Designing a minibinder for a DUF4258 domain

How can a small helical protein hold on to a surface where oily side chains lie among polar groups and stretches of loop? Covering the oily parts is favorable, but any polar group buried along the way loses its water and needs a new partner. That is the problem posed by this site on a DUF4258 domain-containing protein from Gammaproteobacteria.

The target: MKKNNPQGTVVFTLSEYTARKIINDLAENHTDRIRWSKHIKERMLERGVTTGQVLALLKSKRSVFREGPYLEINGDWKFNIKGMAAGSIIELSVAIKNHNDNPTSILITVWVH

The starting binder, 63 residues long: QNLADEFTPEEIRNMRFALNTVGLNLRYDKDILSKKERKDLERARSFLRDILKRIDEELKAAQ

Computed backbone of the complex, before any changes:
């Protein structure tokens, strides 16, 4: 079954609201299911971004979506979020593994604005 | 005749993605879903779950 109208697409798409709730839940309650890519770790060292700042942005209910969520060919939902963390404005690129029981996130990269 | 033959591998994969997304929406959007939206998601989940179960059984039997 396929809905053919984007305005009713809650059925088949992941909204900004839902994506934020998932990453808020992961950062609040399930940090063991947040995977830190080698690339984001390198960017954090280069750009002076701490784990605490990244987690604060993931927990934020006021983060702003800069891109996505988009469905990737491998089934992951990918997006960028931006917000204030410890006095810096940072932006994260994040993927959510599309599993309905135990969602996992992958942190891809980070910028400082 | 076989349900699995009616769909390409890509279509089956996309149905699995849709089922998983519907599940995430039902789990995480319950505060903002209307009664109609919730029933639509539940119907979609039931349909996708049933068709994928039959497809999986057919594909497993063909191994």
């Amino acid at each position: 079954m396929k809905k053919n109208n984007p305005q009713g697409t809650v059925v088949f798409t992941l909204s900004e609201y839902t994506a934020r709730k998932i990453i808020n839940d992961l950062a609040e309650n399930h940090t063991d299911r947040i995977r830190w890519s080698k690339h984001i770790k390198e960017r954090m060292l280069e750009r002076g971004v701490t784990t605490g700042q990244v987690l604060a942005l993931l927990k934020s209910k006021r983060s702003v979506f800069r891109e996505g969520p988009y469905l990737e060919i491998n089934g992951d939902w990918k997006f960028n979020i931006k917000g204030m963390a410890a006095g810096s404005i940072i932006e994260l690129s994040v993927a959510i593994k599309n599993h309905n029981d135990n969602p996992t996130s992958i942190l891809i990269t980070v910028w400082v604005h | 005749q076989n349900l699995a033959d009616e769909f390409t591998p890509e279509e089956i994969r996309n149905m699995r993605f849709a089922l998983n997304t519907v599940g995430l929406n039902l789990r995480y959007d319950k505060d903002i879903l209307s009664k109609k939206e919730r029933k639509d998601l539940e119907r979609a989940r039931s349909f996708l779950r049933d068709i994928l179960k039959r497809i999986d059984e057919e594909l497993k039997a063909a191994q």

Every structure and binding effect described here is a computational prediction rather than a measurement. Each candidate carries edits to the binder and is compared with the baseline, the best design up to that point.

What does F17V do in the binder's first helix, where F17 rests against target N74 and G75 and hydrogen-bonds through its backbone to target N98? The result is a predicted loss, and the edit is dropped. The candidate has no reliable placement on the target. Valine is probably too short to cover the surface that the ring does.

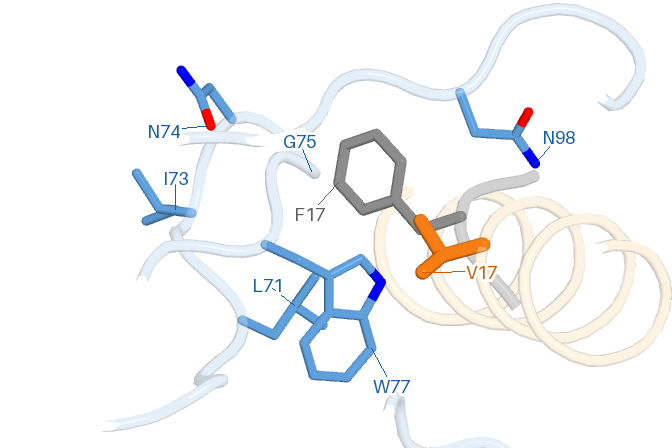
F17V near target N74, G75, W77 and N98, with the old side chain gray, the new one orange and target residues blue. In every panel, a dashed line is a polar contact in that particular model; the text goes by what most predictions agree on, which may be fewer bonds.

How does Y28K fare, given that Y28 lies against target K21, I22, D25 and P103 and hydrogen-bonds to D25? The modelled interaction gets much weaker, so tyrosine stays. No dependable binding position emerges. Lysine could in principle pair with target D25, but it lacks the broad ring and may put positive charge close to target K21.

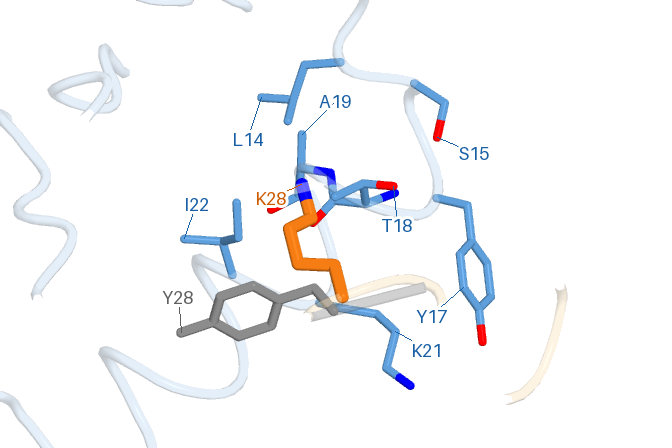
Y28K laid onto the baseline's pose, near target T18, K21 and I22.

What happens with L41N in the second helix, where leucine touches target V10? The edit is predicted to be harmless, but it offers no advantage and is not kept. N41 makes no consistent contact with the target, and the binder sits differently. The leucine contact appears dispensable, although the changed pose complicates the comparison.

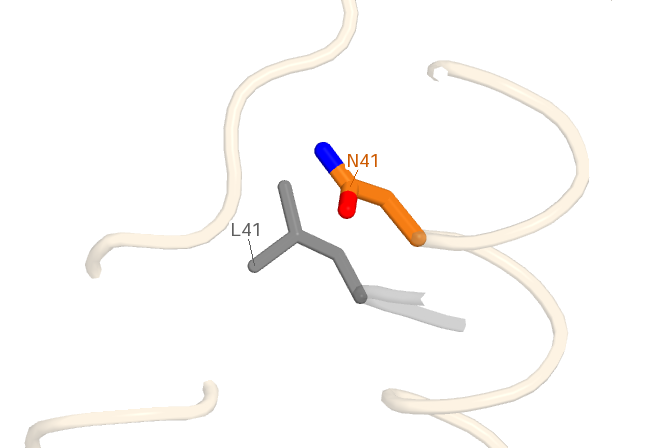
L41N with the old binder laid onto the new pose and no target residue close enough to draw.

And L41P, which replaces that same leucine beside target V10? The modelled interface deteriorates, and leucine remains. The candidate's position is uncertain. Since asparagine is tolerated here, the likely cause is proline itself, which lacks a backbone NH and disrupts helices.

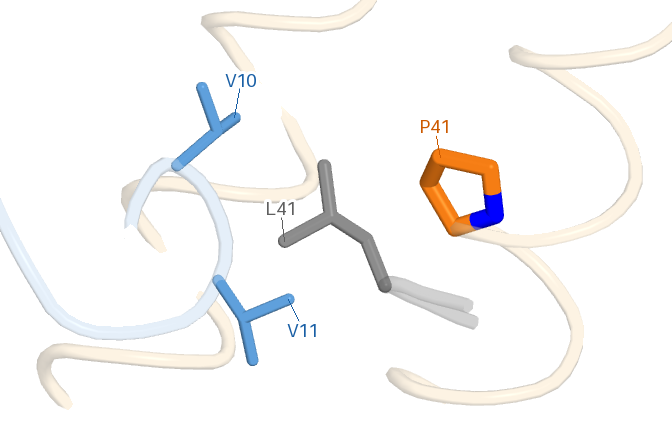
L41P laid onto the baseline's pose, near target V10 and V11.

What comes of combining E6Q, at a loop residue with no regular target contact, and A18N, at a first-helix alanine that touches target F12? This is a predicted gain, and the candidate becomes the baseline. Q6 still has no steady partner, while N18 keeps the contact with target F12 and adds a hydrogen bond to its backbone. An amide suits exposed loop backbone, which makes A18N the more plausible contributor, but neither edit is tried alone.

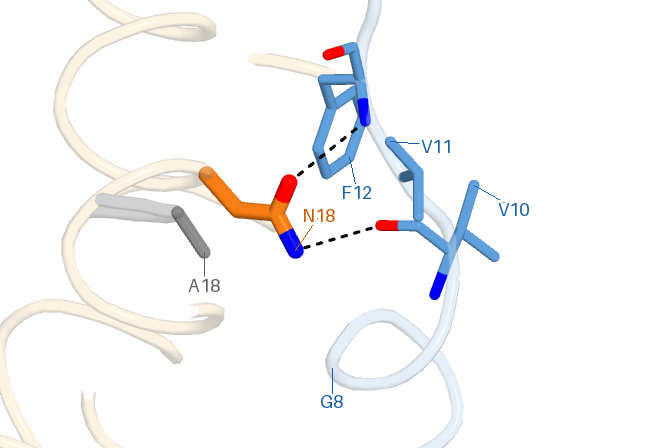
A18N near target G8, V10, V11 and F12.

How about R13E with F17W, when R13 has no lasting target contact and F17 meets target N74, G75 and N98? Together they are predicted to be very harmful, and both are discarded. The binder no longer settles convincingly on the target. Tryptophan may be too bulky, or the charge reversal may upset the helix; the pair does not separate these possibilities.

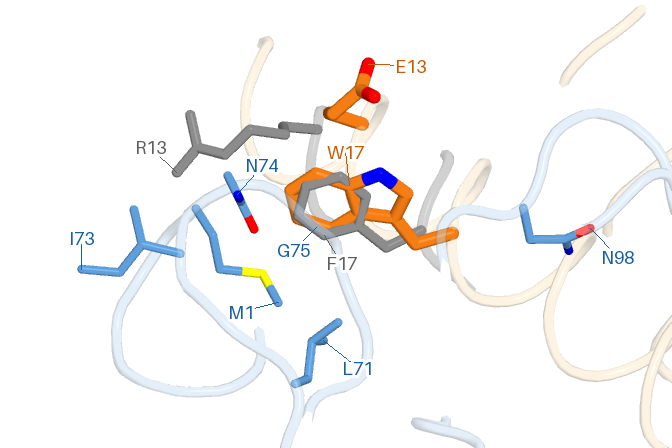
F17W and R13E near target I73, N74, G75 and N98.

What is the effect of F47Y in the second helix, where F47 only grazes target G8? It brings a large predicted loss and is not adopted. Y47 has no stable target contact. Its hydroxyl may lack a partner in this setting, but the contacts do not explain so large a change.

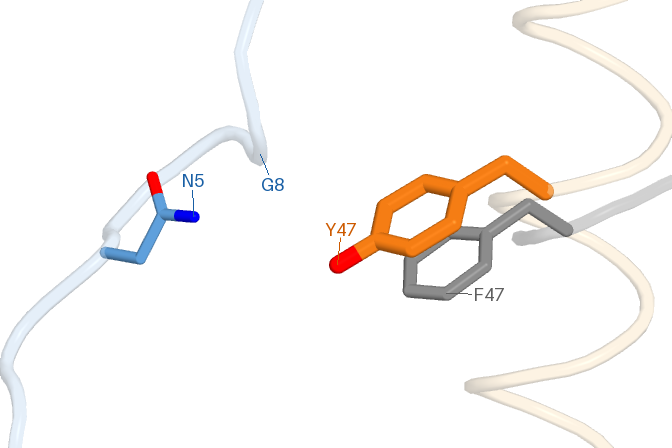
F47Y near target N5 and G8.

Where does N25K lead, at a first-helix position that hydrogen-bonds to the backbone of target T13? The modelled interaction gets stronger, and K25 joins Q6 and N18 in the baseline. Lysine keeps the bond to target T13, and the new contacts appear elsewhere: binder E11 meets target G8, while binder N14 hydrogen-bonds to the backbone of G8 and touches target T9. The longer side chain may let the helix and the target's loop fit together more closely.

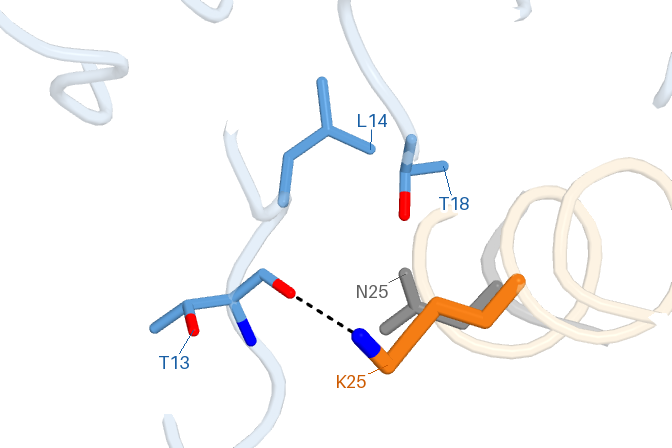
N25K near target T13, L14 and T18.

What does M15L change in the first helix, where methionine leans on target Q7? The modelled interaction is about as strong as before, and the baseline keeps methionine. L15 touches target Q7 too, so a nonpolar side chain of similar size seems able to do the same job.

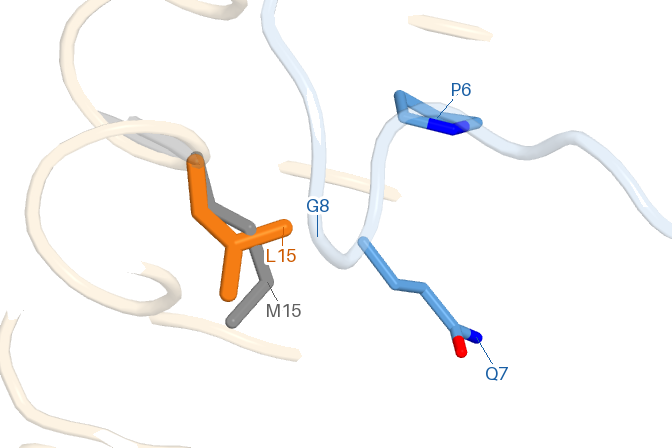
M15L near target P6, Q7 and G8.

How does the binder respond to F7E, at a loop phenylalanine that touches target N5? The modelled interface deteriorates sharply, and the edit is rejected. No trustworthy pose is found. A carboxylate is a poor substitute for an oily ring, which may support the binder's own fold as well as the target contact.

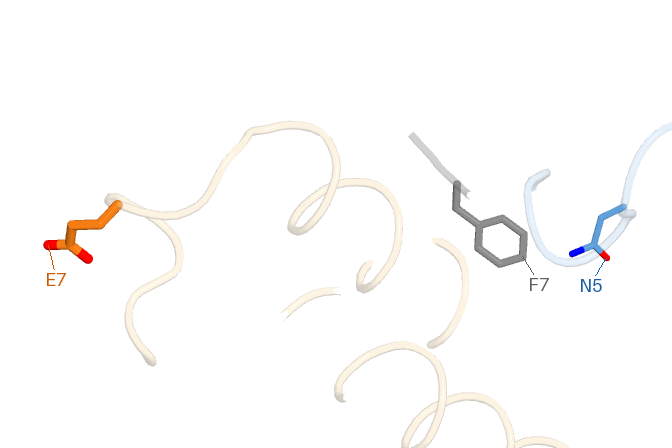
F7E laid onto the baseline's pose, near target N5.

What follows from M15S, which puts a small polar residue in place of the methionine against target Q7? The predicted loss is large, so M15 stays. The candidate cannot be placed with confidence. Serine probably leaves empty a space that methionine and leucine both fill.

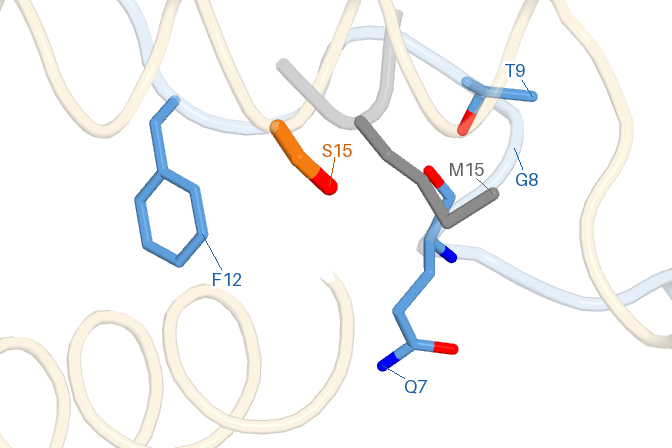
M15S laid onto the baseline's pose, near target Q7, G8, T9 and F12.

And M15R, which gives that position beside target Q7 a long, charged side chain? It is predicted to be strongly harmful and is set aside. The binding position is again unclear. Length alone seems insufficient: taken together, the substitutions suggest that position 15 needs moderate, nonpolar bulk.

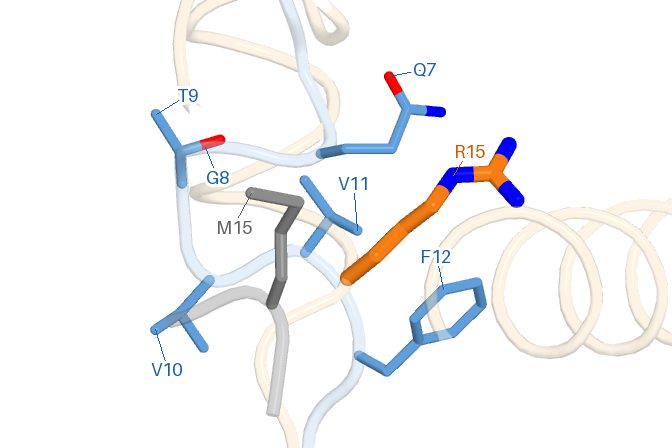
M15R laid onto the baseline's pose, near target Q7, G8, T9 and F12.

What does V22F do in the first helix, where valine sits against target F12? The modelled interaction weakens greatly, and valine is retained. F22 touches target Q7 as well as F12, and binder N14, M15 and N18 gain contacts with target V11, G8 and Q7, respectively. However, binder N14 loses target T9 and V10, and binder F17 loses target N74. The larger ring probably forces a poorer arrangement of the loop and helix, despite the added contacts.

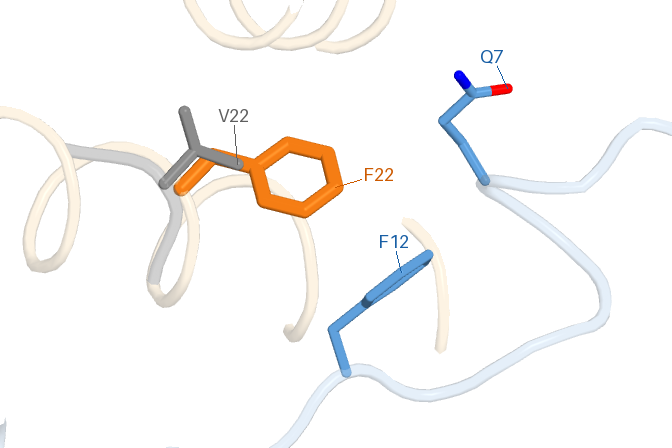
V22F near target Q7 and F12.

How does F47Y behave in the present baseline, where F47 rests on target Q7? This time it is predicted to be helpful, and Y47 is carried forward. Tyrosine touches both N5 and Q7 of the target, polar neighbors that may suit its hydroxyl. The only sequence difference from the earlier attempt is N25K, so the value of this edit appears to depend on how the target's loop lies against the binder.

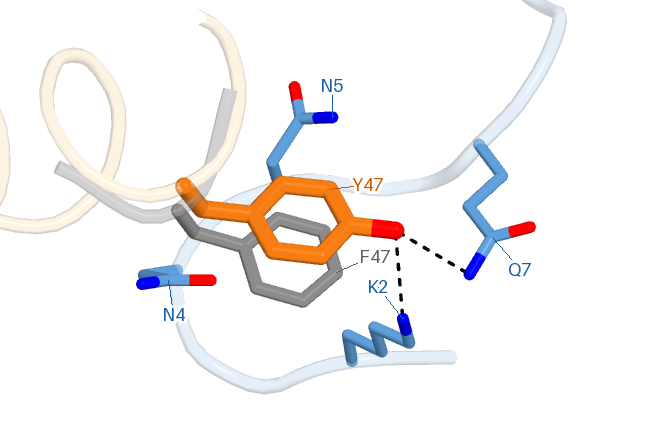
F47Y near target K2, N4, N5 and Q7.

What about T21V in the first helix, where threonine touches target F12 and T13 and hydrogen-bonds to target W77? The outcome is a predicted loss, leaving the baseline unchanged. V21 touches target F12 and W77 but cannot make the hydrogen bond. Binder Y47 gains target P6, while binder N14 loses target T9 and V10 and binder F17 loses target N74. Valine is nearly the same shape as threonine, which points to the hydroxyl as the useful feature.

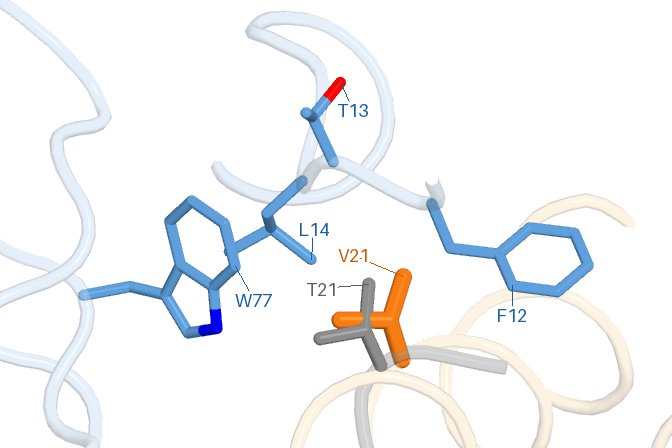
T21V near target F12, T13, L14 and W77.

What happens with E37A, at a second-helix glutamate that has no persistent target contact? The modelled interaction gets weaker, and glutamate stays. A37 has no steady partner either, yet binder E11 loses target G8, and binder N14 loses its hydrogen bond to the G8 backbone and its contact with target T9. The effect seems indirect, and the local contacts do not explain it.

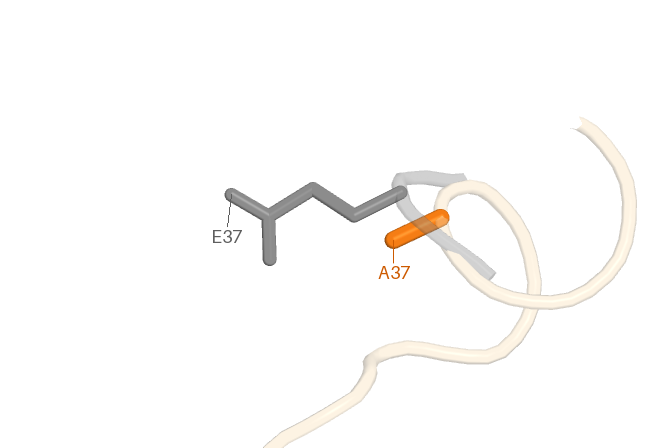
E37A, with no target residue close enough to draw.

How does L24F fare, with this first-helix leucine nestled among target L14, I22, N98 and P103? The modelled interface deteriorates badly, and the edit is left out. The candidate has no well-defined place on the target. The hollow that takes leucine is probably too tight for a rigid aromatic ring.

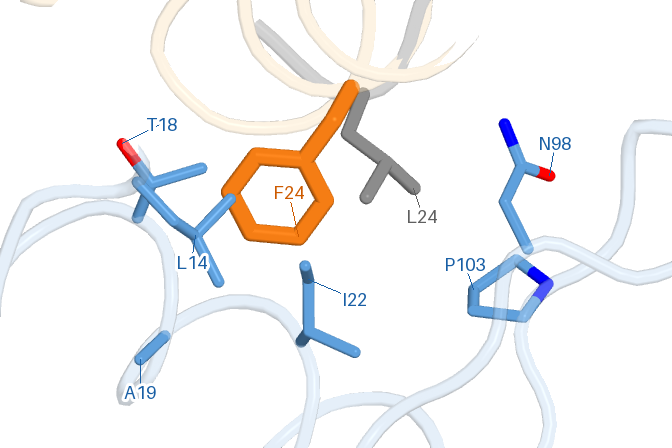
L24F laid onto the baseline's pose, near target L14, I22, N98 and P103.

The best design overall carries E6Q, A18N, N25K and F47Y. It shows a large predicted gain over the start, and its interface is modelled with confidence.

Its sequence: QNLADQFTPEEIRNMRFNLNTVGLKLRYDKDILSKKERKDLERARSYLRDILKRIDEELKAAQ

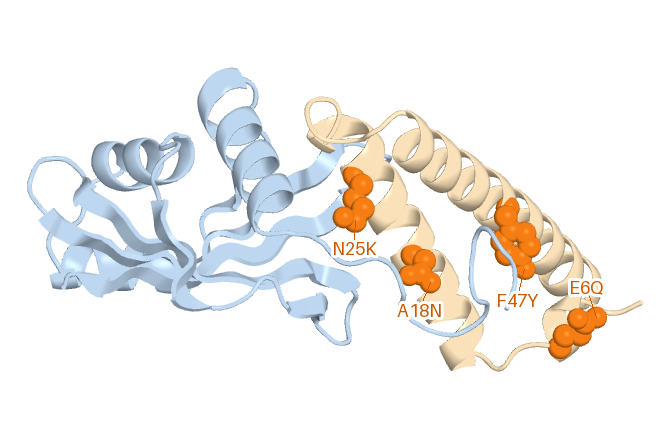
The final complex, with the target pale blue, the binder pale orange and side chains that differ from the start as orange spheres.

So what does this target want from a binder? The predictions favor a first helix with closely fitted nonpolar side chains: phenylalanine at 17 against target N74 and G75, methionine or leucine at 15 beside Q7, compact valine at 22 on F12, and leucine at 24 among L14, I22 and P103. Tyrosine at 28 supplies both a ring and a hydrogen bond to target D25.

Between these, they favor polar groups with specific partners. Binder T21 bonds to target W77, N18 to the backbone of target T9, V11 and F12, and K25 and N14 to the backbone of target T13 and G8. Binder D29 and D31 pair with target T18 and K21, though neither is tested by an edit. Tyrosine at 47 is favored only in the design that already has K25.

The predictions argue against larger rings at binder positions 22 and 24, replacing the rings at 7 and 28 with charges, shrinking 17, putting serine or arginine at 15, removing the hydroxyl at 21, and placing proline at 41. Even a residue without steady target contact, such as binder E37, cannot be assumed free to change.